Mutating a minibinder against a Microviridae nonstructural protein

A tyrosine on one of the target's strands anchored this site, with a phenylalanine on a nearby loop and charged side chains around the rim. The target was a nonstructural protein from unclassified Microviridae, or possibly one domain of it, and the binder was a 92-residue minibinder. All structures and effects on binding described here were computed rather than measured.

Target sequence: MSLLLGLKCVRKFGPDPKQGFIVKQLTRDYVRVCFLTPNIKDLFGDPIRTYCNCAIDNLEIDYTSYVDIRAY

Starting binder: SESLLERIERARRILSALLEVIEEYKRKVEAGEVKGSYEELLEKLAKLMEINDRYLASVEKVSKKEVDELDEKIEALANYVFLYIEKQEEAQ

Predicted starting complex, target first:
Amino acid sequence: MSLLLGLKCVRKFGPDPKQGFIVKQLTRDYVRVCFLTPNIKDLFGDPIRTYCNCAIDNLEIDYTSYVDIRAY
Amino acid sequence: SESLLERIERARRILSALLEVIEEYKRKVEAGEVKGSYEELLEKLAKLMEINDRYLASVEKVSKKEVDELDEKIEALANYVFLYIEKQEEAQ
Repeated sequence: MSLLLGLKCVRKFGPDPKQGFIVKQLTRDYVRVCFLTPNIKDLFGDPIRTYCNCAIDNLEIDYTSYVDIRAY
Repeated sequence: SESLLERIERARRILSALLEVIEEYKRKVEAGEVKGSYEELLEKLAKLMEINDRYLASVEKVSKKEVDELDEKIEALANYVFLYIEKQEEAQ
């Protein structure tokens, strides 16, 4: 479903950070996730971000928590 | 908690989904819709699928470290595949 955009998720395997949110639907089975480091900020006060093209099968998705990604 | 067998089975589904991505790119290249090569992508995927097949055949002989390493290689390949294909399609 294209309705996965903005949903928070946790990857089942992989390095920390494991918490992030879906920023792009790539295919039926793959999404791009922006992972955020909790409590670690860059020089401008923003959380450190990493991106991964993740299989949906590797994610636990929180269908109740949306982030508005259209403004970026 | 997730067993090593469950992880190896999930890895197989993830690899199969990535194969579908590469096969769709192959179709576009063969139709002349994009330029680029898909053969190296298929070779890299096939190597990981062979490892996954070997682990499925003998789960009792596979360590957590080996499964972790396979999962890392799959993630790296998926990232590479999507980056490569995106660059080829954007060059249109």

In the starting model, the binder's first and third helices met the target, laying A17, L18, A78 and F82 against that tyrosine, Y30. Each trial added mutations to the running best, initially this starting design.

Trial 1 made R10E and E20K in the first helix, and the variant underperformed in silico. Binder R10 had rested on target F13 and D57, while E20 had paired with target R28. The variant could not be placed reliably, but the reversals would plausibly have set like charges against D57 and R28.

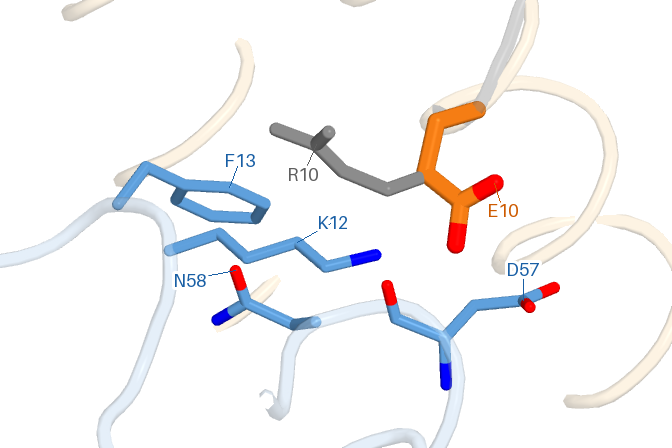
R10E overlaid on the earlier pose, with the old side chain gray, the new one orange and target K12, F13, D57 and N58 blue. In every panel, a dashed line is a polar contact in that particular model; the text follows the consensus of the predictions, so the two can differ.

Trial 2 brought E75D and F82Y to the third helix, a pair expected to hurt. Binder E75 had formed a salt bridge with target R11, and F82 had nestled among target L26, T27, Y30 and N53. No dependable pose emerged to show whether the shorter acid or the added hydroxyl mattered.

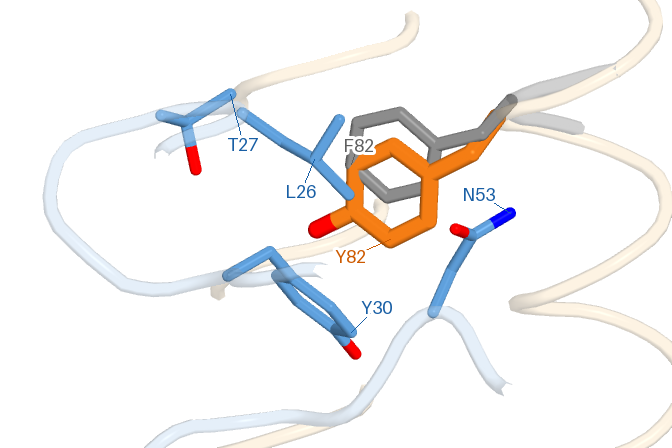
F82Y overlaid on the earlier pose, beside target L26, T27, Y30 and N53.

With R10W and E20W, trial 3 was expected to give a weaker binder. Its placement was uncertain, though tryptophans would add considerable bulk while removing the charges that complemented target D57 and R28.

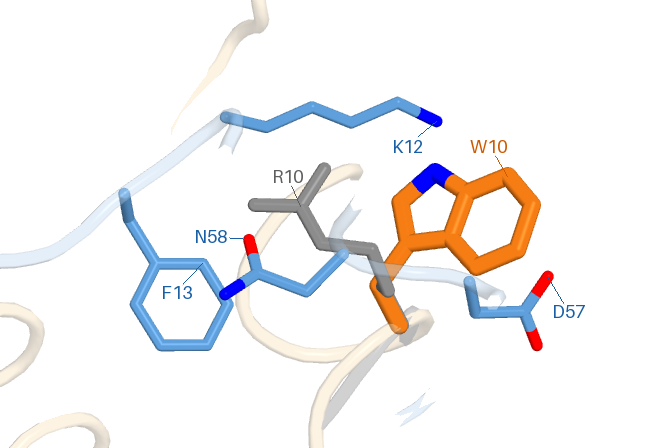
R10W superimposed on the earlier pose, near target K12, F13 and D57.

Trial 4 combined E20D with F82Y and underperformed in silico, again without a trustworthy pose. Aspartate might have fallen short of target R28, and a tyrosine hydroxyl can be costly to bury, but neither mutation was tested alone.

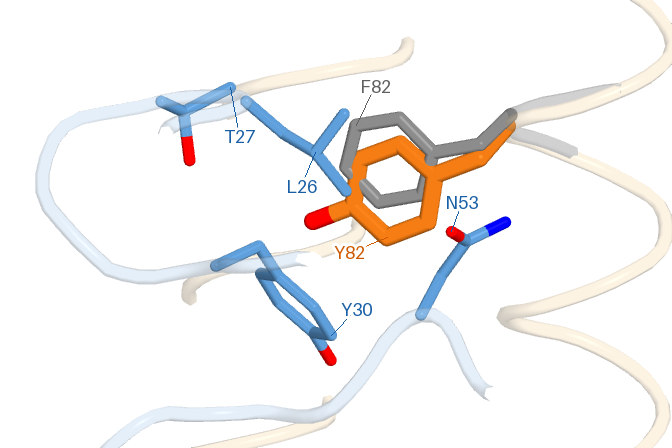
F82Y set onto the earlier pose, among target L26, T27, Y30 and N53.

F82V and E86Q, in trial 5, were together expected to hurt. The binding geometry was unresolved. Valine would presumably cover less of the patch around target Y30, and glutamine could not keep binder E86's salt bridge to target R32.

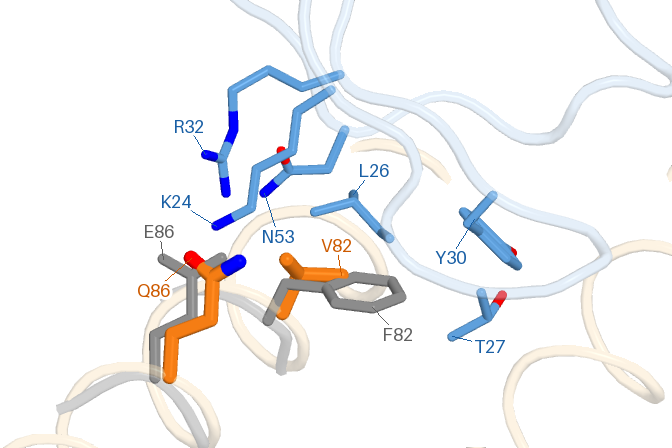
F82V and E86Q overlaid on the earlier pose, with target L26, Y30, R32 and N53.

Trial 6 introduced E75P alone, and the modelled interface improved. The glutamate had paired with target R11 and touched C52, whereas the proline lay against target F13. Proline usually strains a helix, but here a compact nonpolar ring against an aromatic one apparently outweighed both that cost and the lost salt bridge. E75P was carried forward.

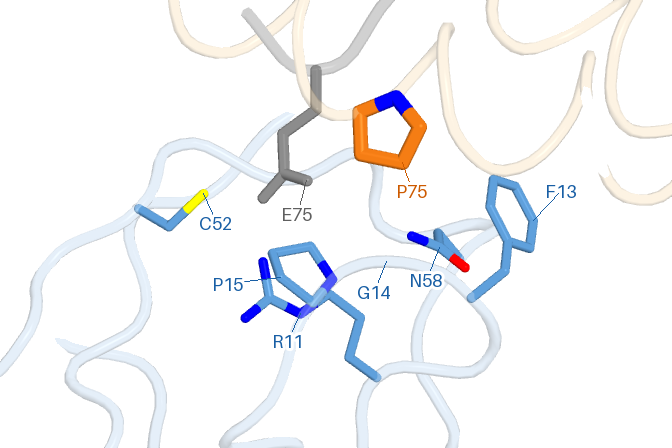
E75P with target R11, F13 and C52.

Trial 7 added A11K in the first helix and F82L in the third, and outperformed the running best in silico. Binder A11 had made no lasting contact, but lysine reached target F13, probably using its long aliphatic stem. Leucine kept target L26, Y30 and N53 while giving up T27. Binder R10 moved off target F13, gaining a salt bridge to D57 and a hydrogen bond to its backbone, although binder N79 lost a hydrogen bond to target N53. Both mutations were kept, their separate contributions unknown.

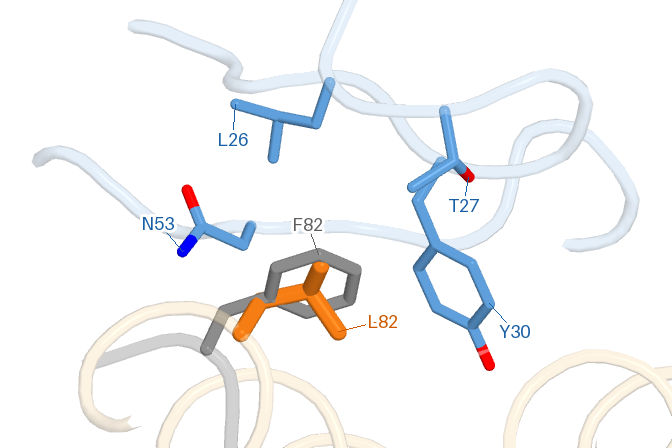
F82L with target L26, T27, Y30 and N53.

In trial 8, A17R in the first helix came with S58G in a loop, and the modelled interface deteriorated sharply. Where alanine had simply touched target D29, arginine formed salt bridges to both D29 and D57. However, the pose shifted, binder R10 lost its polar bonds to target D57, and binder A78 left target Y30. Binder position 58 had no persistent contact before or after. The arginine may have competed with R10, though glycine could also have loosened the loop.

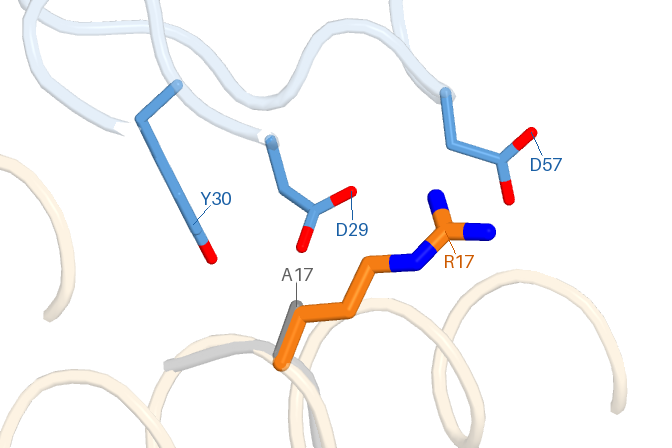
A17R with target D29, Y30 and D57.

Trial 9 paired A17R with P75Q and was expected to yield a much weaker binder. The arginine again bridged target D29 and D57, now also approaching the positive R28. Glutamine still touched target F13 and hydrogen-bonded to its backbone. Meanwhile binder K11 lost target F13, and binder R10 exchanged its polar bonds to D57 for one to target N58. The new bonds seemed poor compensation for the contacts displaced.

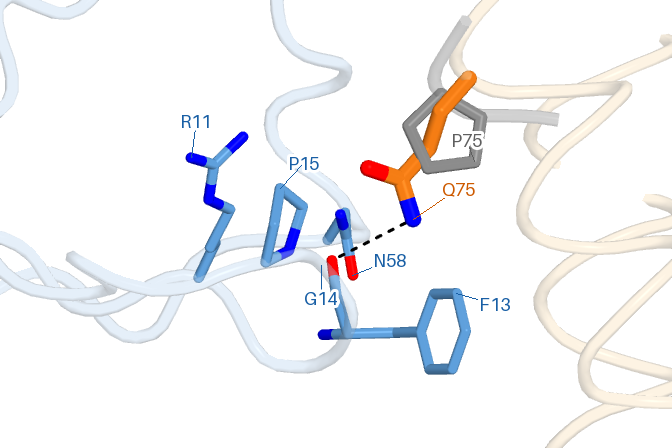
P75Q with target R11, F13 and G14.

Trial 10 tested R10H alone, which underperformed in silico. Histidine kept the packing against target K12 and D57 and the hydrogen bond to the D57 backbone, and it also touched F13. The salt bridge to D57 was gone, suggesting that a long, positive side chain mattered more here than extra packing.

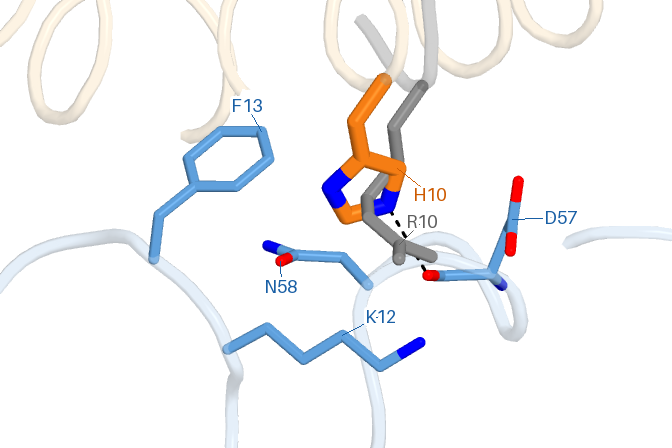
R10H with target K12, F13 and D57.

The single mutation of trial 11, E20Q, was expected to hurt. Glutamate had paired with target R28 despite lying near the acidic D29, whereas glutamine only grazed the two, and binder V21 lost contact with target Y30. Since the side chains are similar in size, the charge was probably what counted.

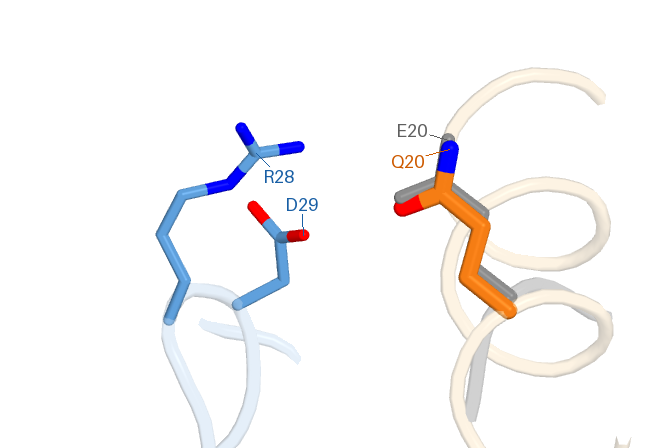
E20Q with target R28 and D29.

Trial 12 made K64D and L82F in the third helix, giving what was expected to be a stronger binder. The restored phenylalanine regained target T27, and binder N79 recovered its hydrogen bond to target N53, although binder V21 left Y30 and E86 lost a salt bridge to target K24. Neither residue at binder position 64 steadily engaged the target, so the contacts did not explain any role for K64D. This became the running best.

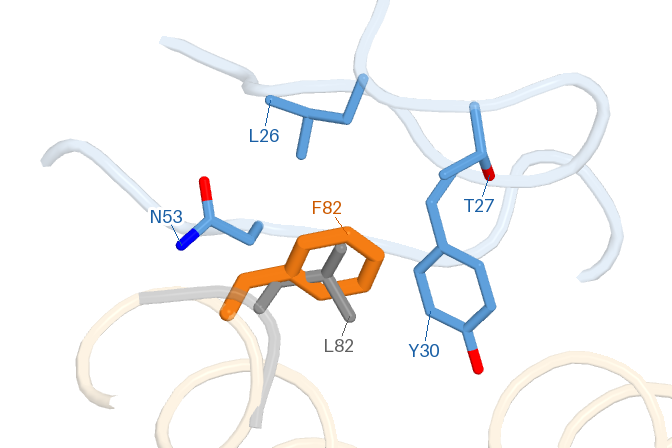
L82F with target L26, T27, Y30 and N53.

Trial 13 applied A17R and P75Q to this new background, and the variant underperformed badly in silico. Arginine paired with target D29 but sat near R28 and lacked alanine's contact with Y30. Glutamine bonded to the backbone of target N53, abandoning F13, as did binder K11 and I14. Binder R10 lost its salt bridge to target D57, as in every variant carrying A17R, which implicated the new arginine without isolating it.

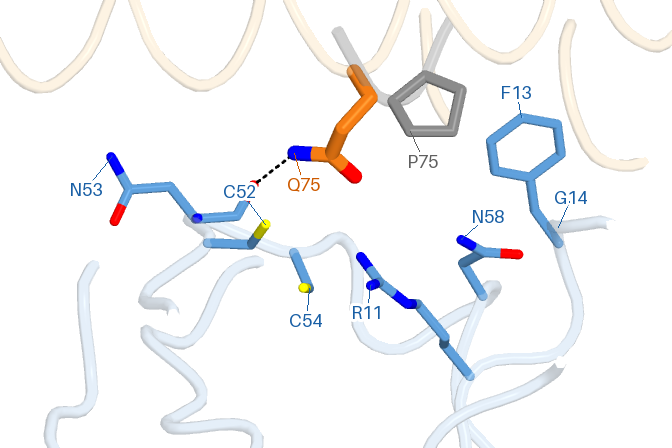
P75Q with target F13, C52 and N53.

In trial 14, F82L came alone, and the modelled interface deteriorated. Leucine held target Y30 and N53 but missed L26 and T27, and a regained salt bridge from binder E86 to target K24 did not compensate. The broader aromatic ring apparently filled this patch better. By inference, the gain in trial 7 may have come from A11K despite the leucine.

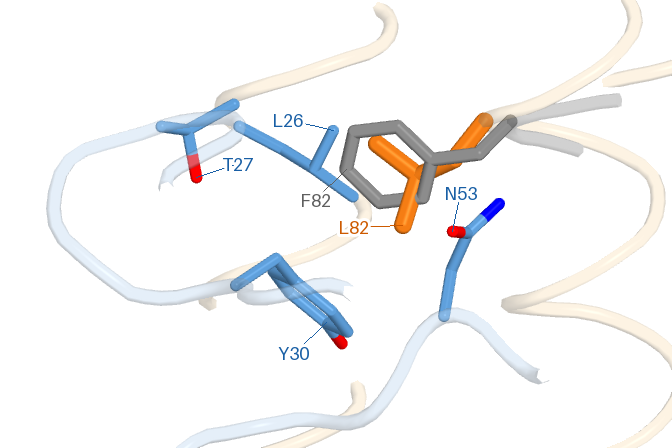
F82L beside target L26, T27, Y30 and N53.

Trial 15 put I14N in the first helix and L83D in the third, a combination expected to hurt greatly. Isoleucine had spanned target F13, A55, D57 and N58. Asparagine kept only A55 and the backbone hydrogen bond to target Y30, while binder R10 lost its polar bonds to D57 and K11 slipped off F13. Binder position 83 merely brushed target N53 either way. Lost hydrophobic packing at position 14 seemed the likelier cause, though aspartate might also have destabilized its helix.

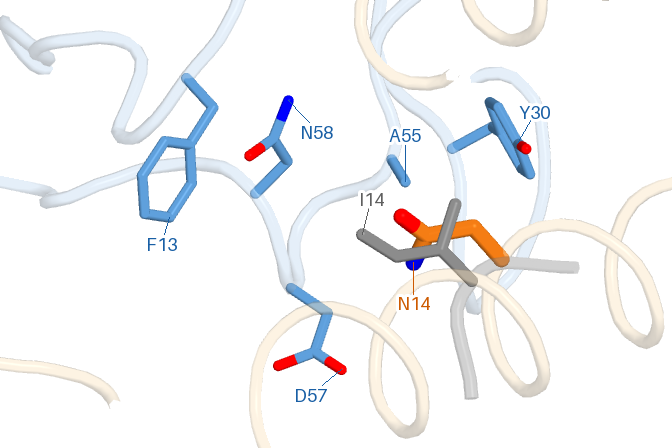
I14N with target F13, Y30, A55, D57 and N58.

Trial 16 combined I14Y and F82M, and the result was expected to be a far weaker binder. No reliable arrangement was found. Tyrosine may have been too bulky for the isoleucine's place, and methionine would lack the flat ring that lay against target Y30, but the two effects could not be separated.

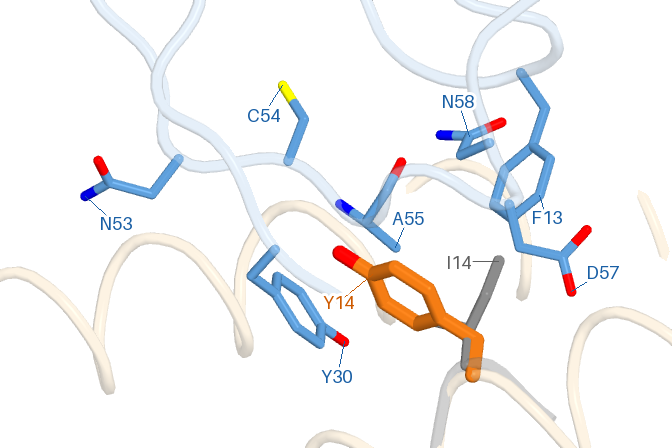
I14Y overlaid on the earlier pose, with target F13, Y30, A55 and D57.

The best design overall came from trial 12 and carried A11K, K64D and E75P, with F82 restored. It far outperformed the starting design in silico, and its interface was predicted with confidence.

Final binder: SESLLERIERKRRILSALLEVIEEYKRKVEAGEVKGSYEELLEKLAKLMEINDRYLASVEKVSDKEVDELDEKIPALANYVFLYIEKQEEAQ

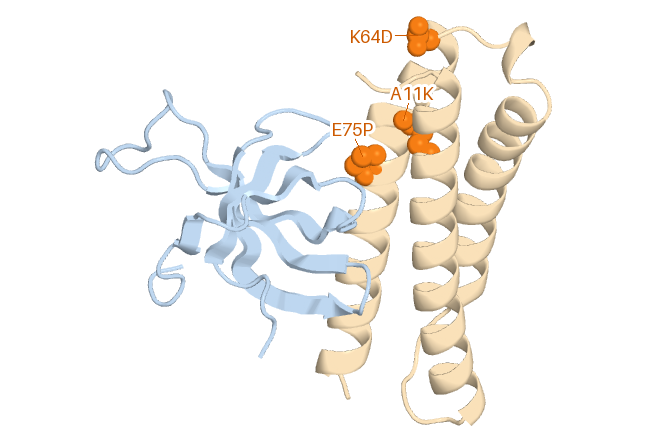
The final complex, with the target pale blue, the binder pale orange and the side chains from A11K, K64D and E75P as orange spheres.

For this target, the predictions favored a binder that covered both aromatic residues of the site. Around target Y30, that meant phenylalanine at binder position 82, reaching across to target L26 and T27, with leucine at 18 and small alanines at 17 and 78, although 18 and 78 were never varied. Around target F13, it meant nonpolar surface from binder P75, I14 and probably the stem of K11. At the rim, the models preferred matched charges, most clearly binder R10 against target D57 and binder E20 against target R28, accompanied by binder R13 on D57 and E86 on target R32.

The predictions argued against removing the charge at binder position 10 or 20 and against shrinking F82. On the less direct evidence of paired mutations, they also disfavored arginine at 17, glutamine at 75, tyrosine at 82, and a polar or bulky replacement for I14. New salt bridges and hydrogen bonds did not pay in these models when they came at the expense of the aromatic packing and the pairing of binder R10 with target D57.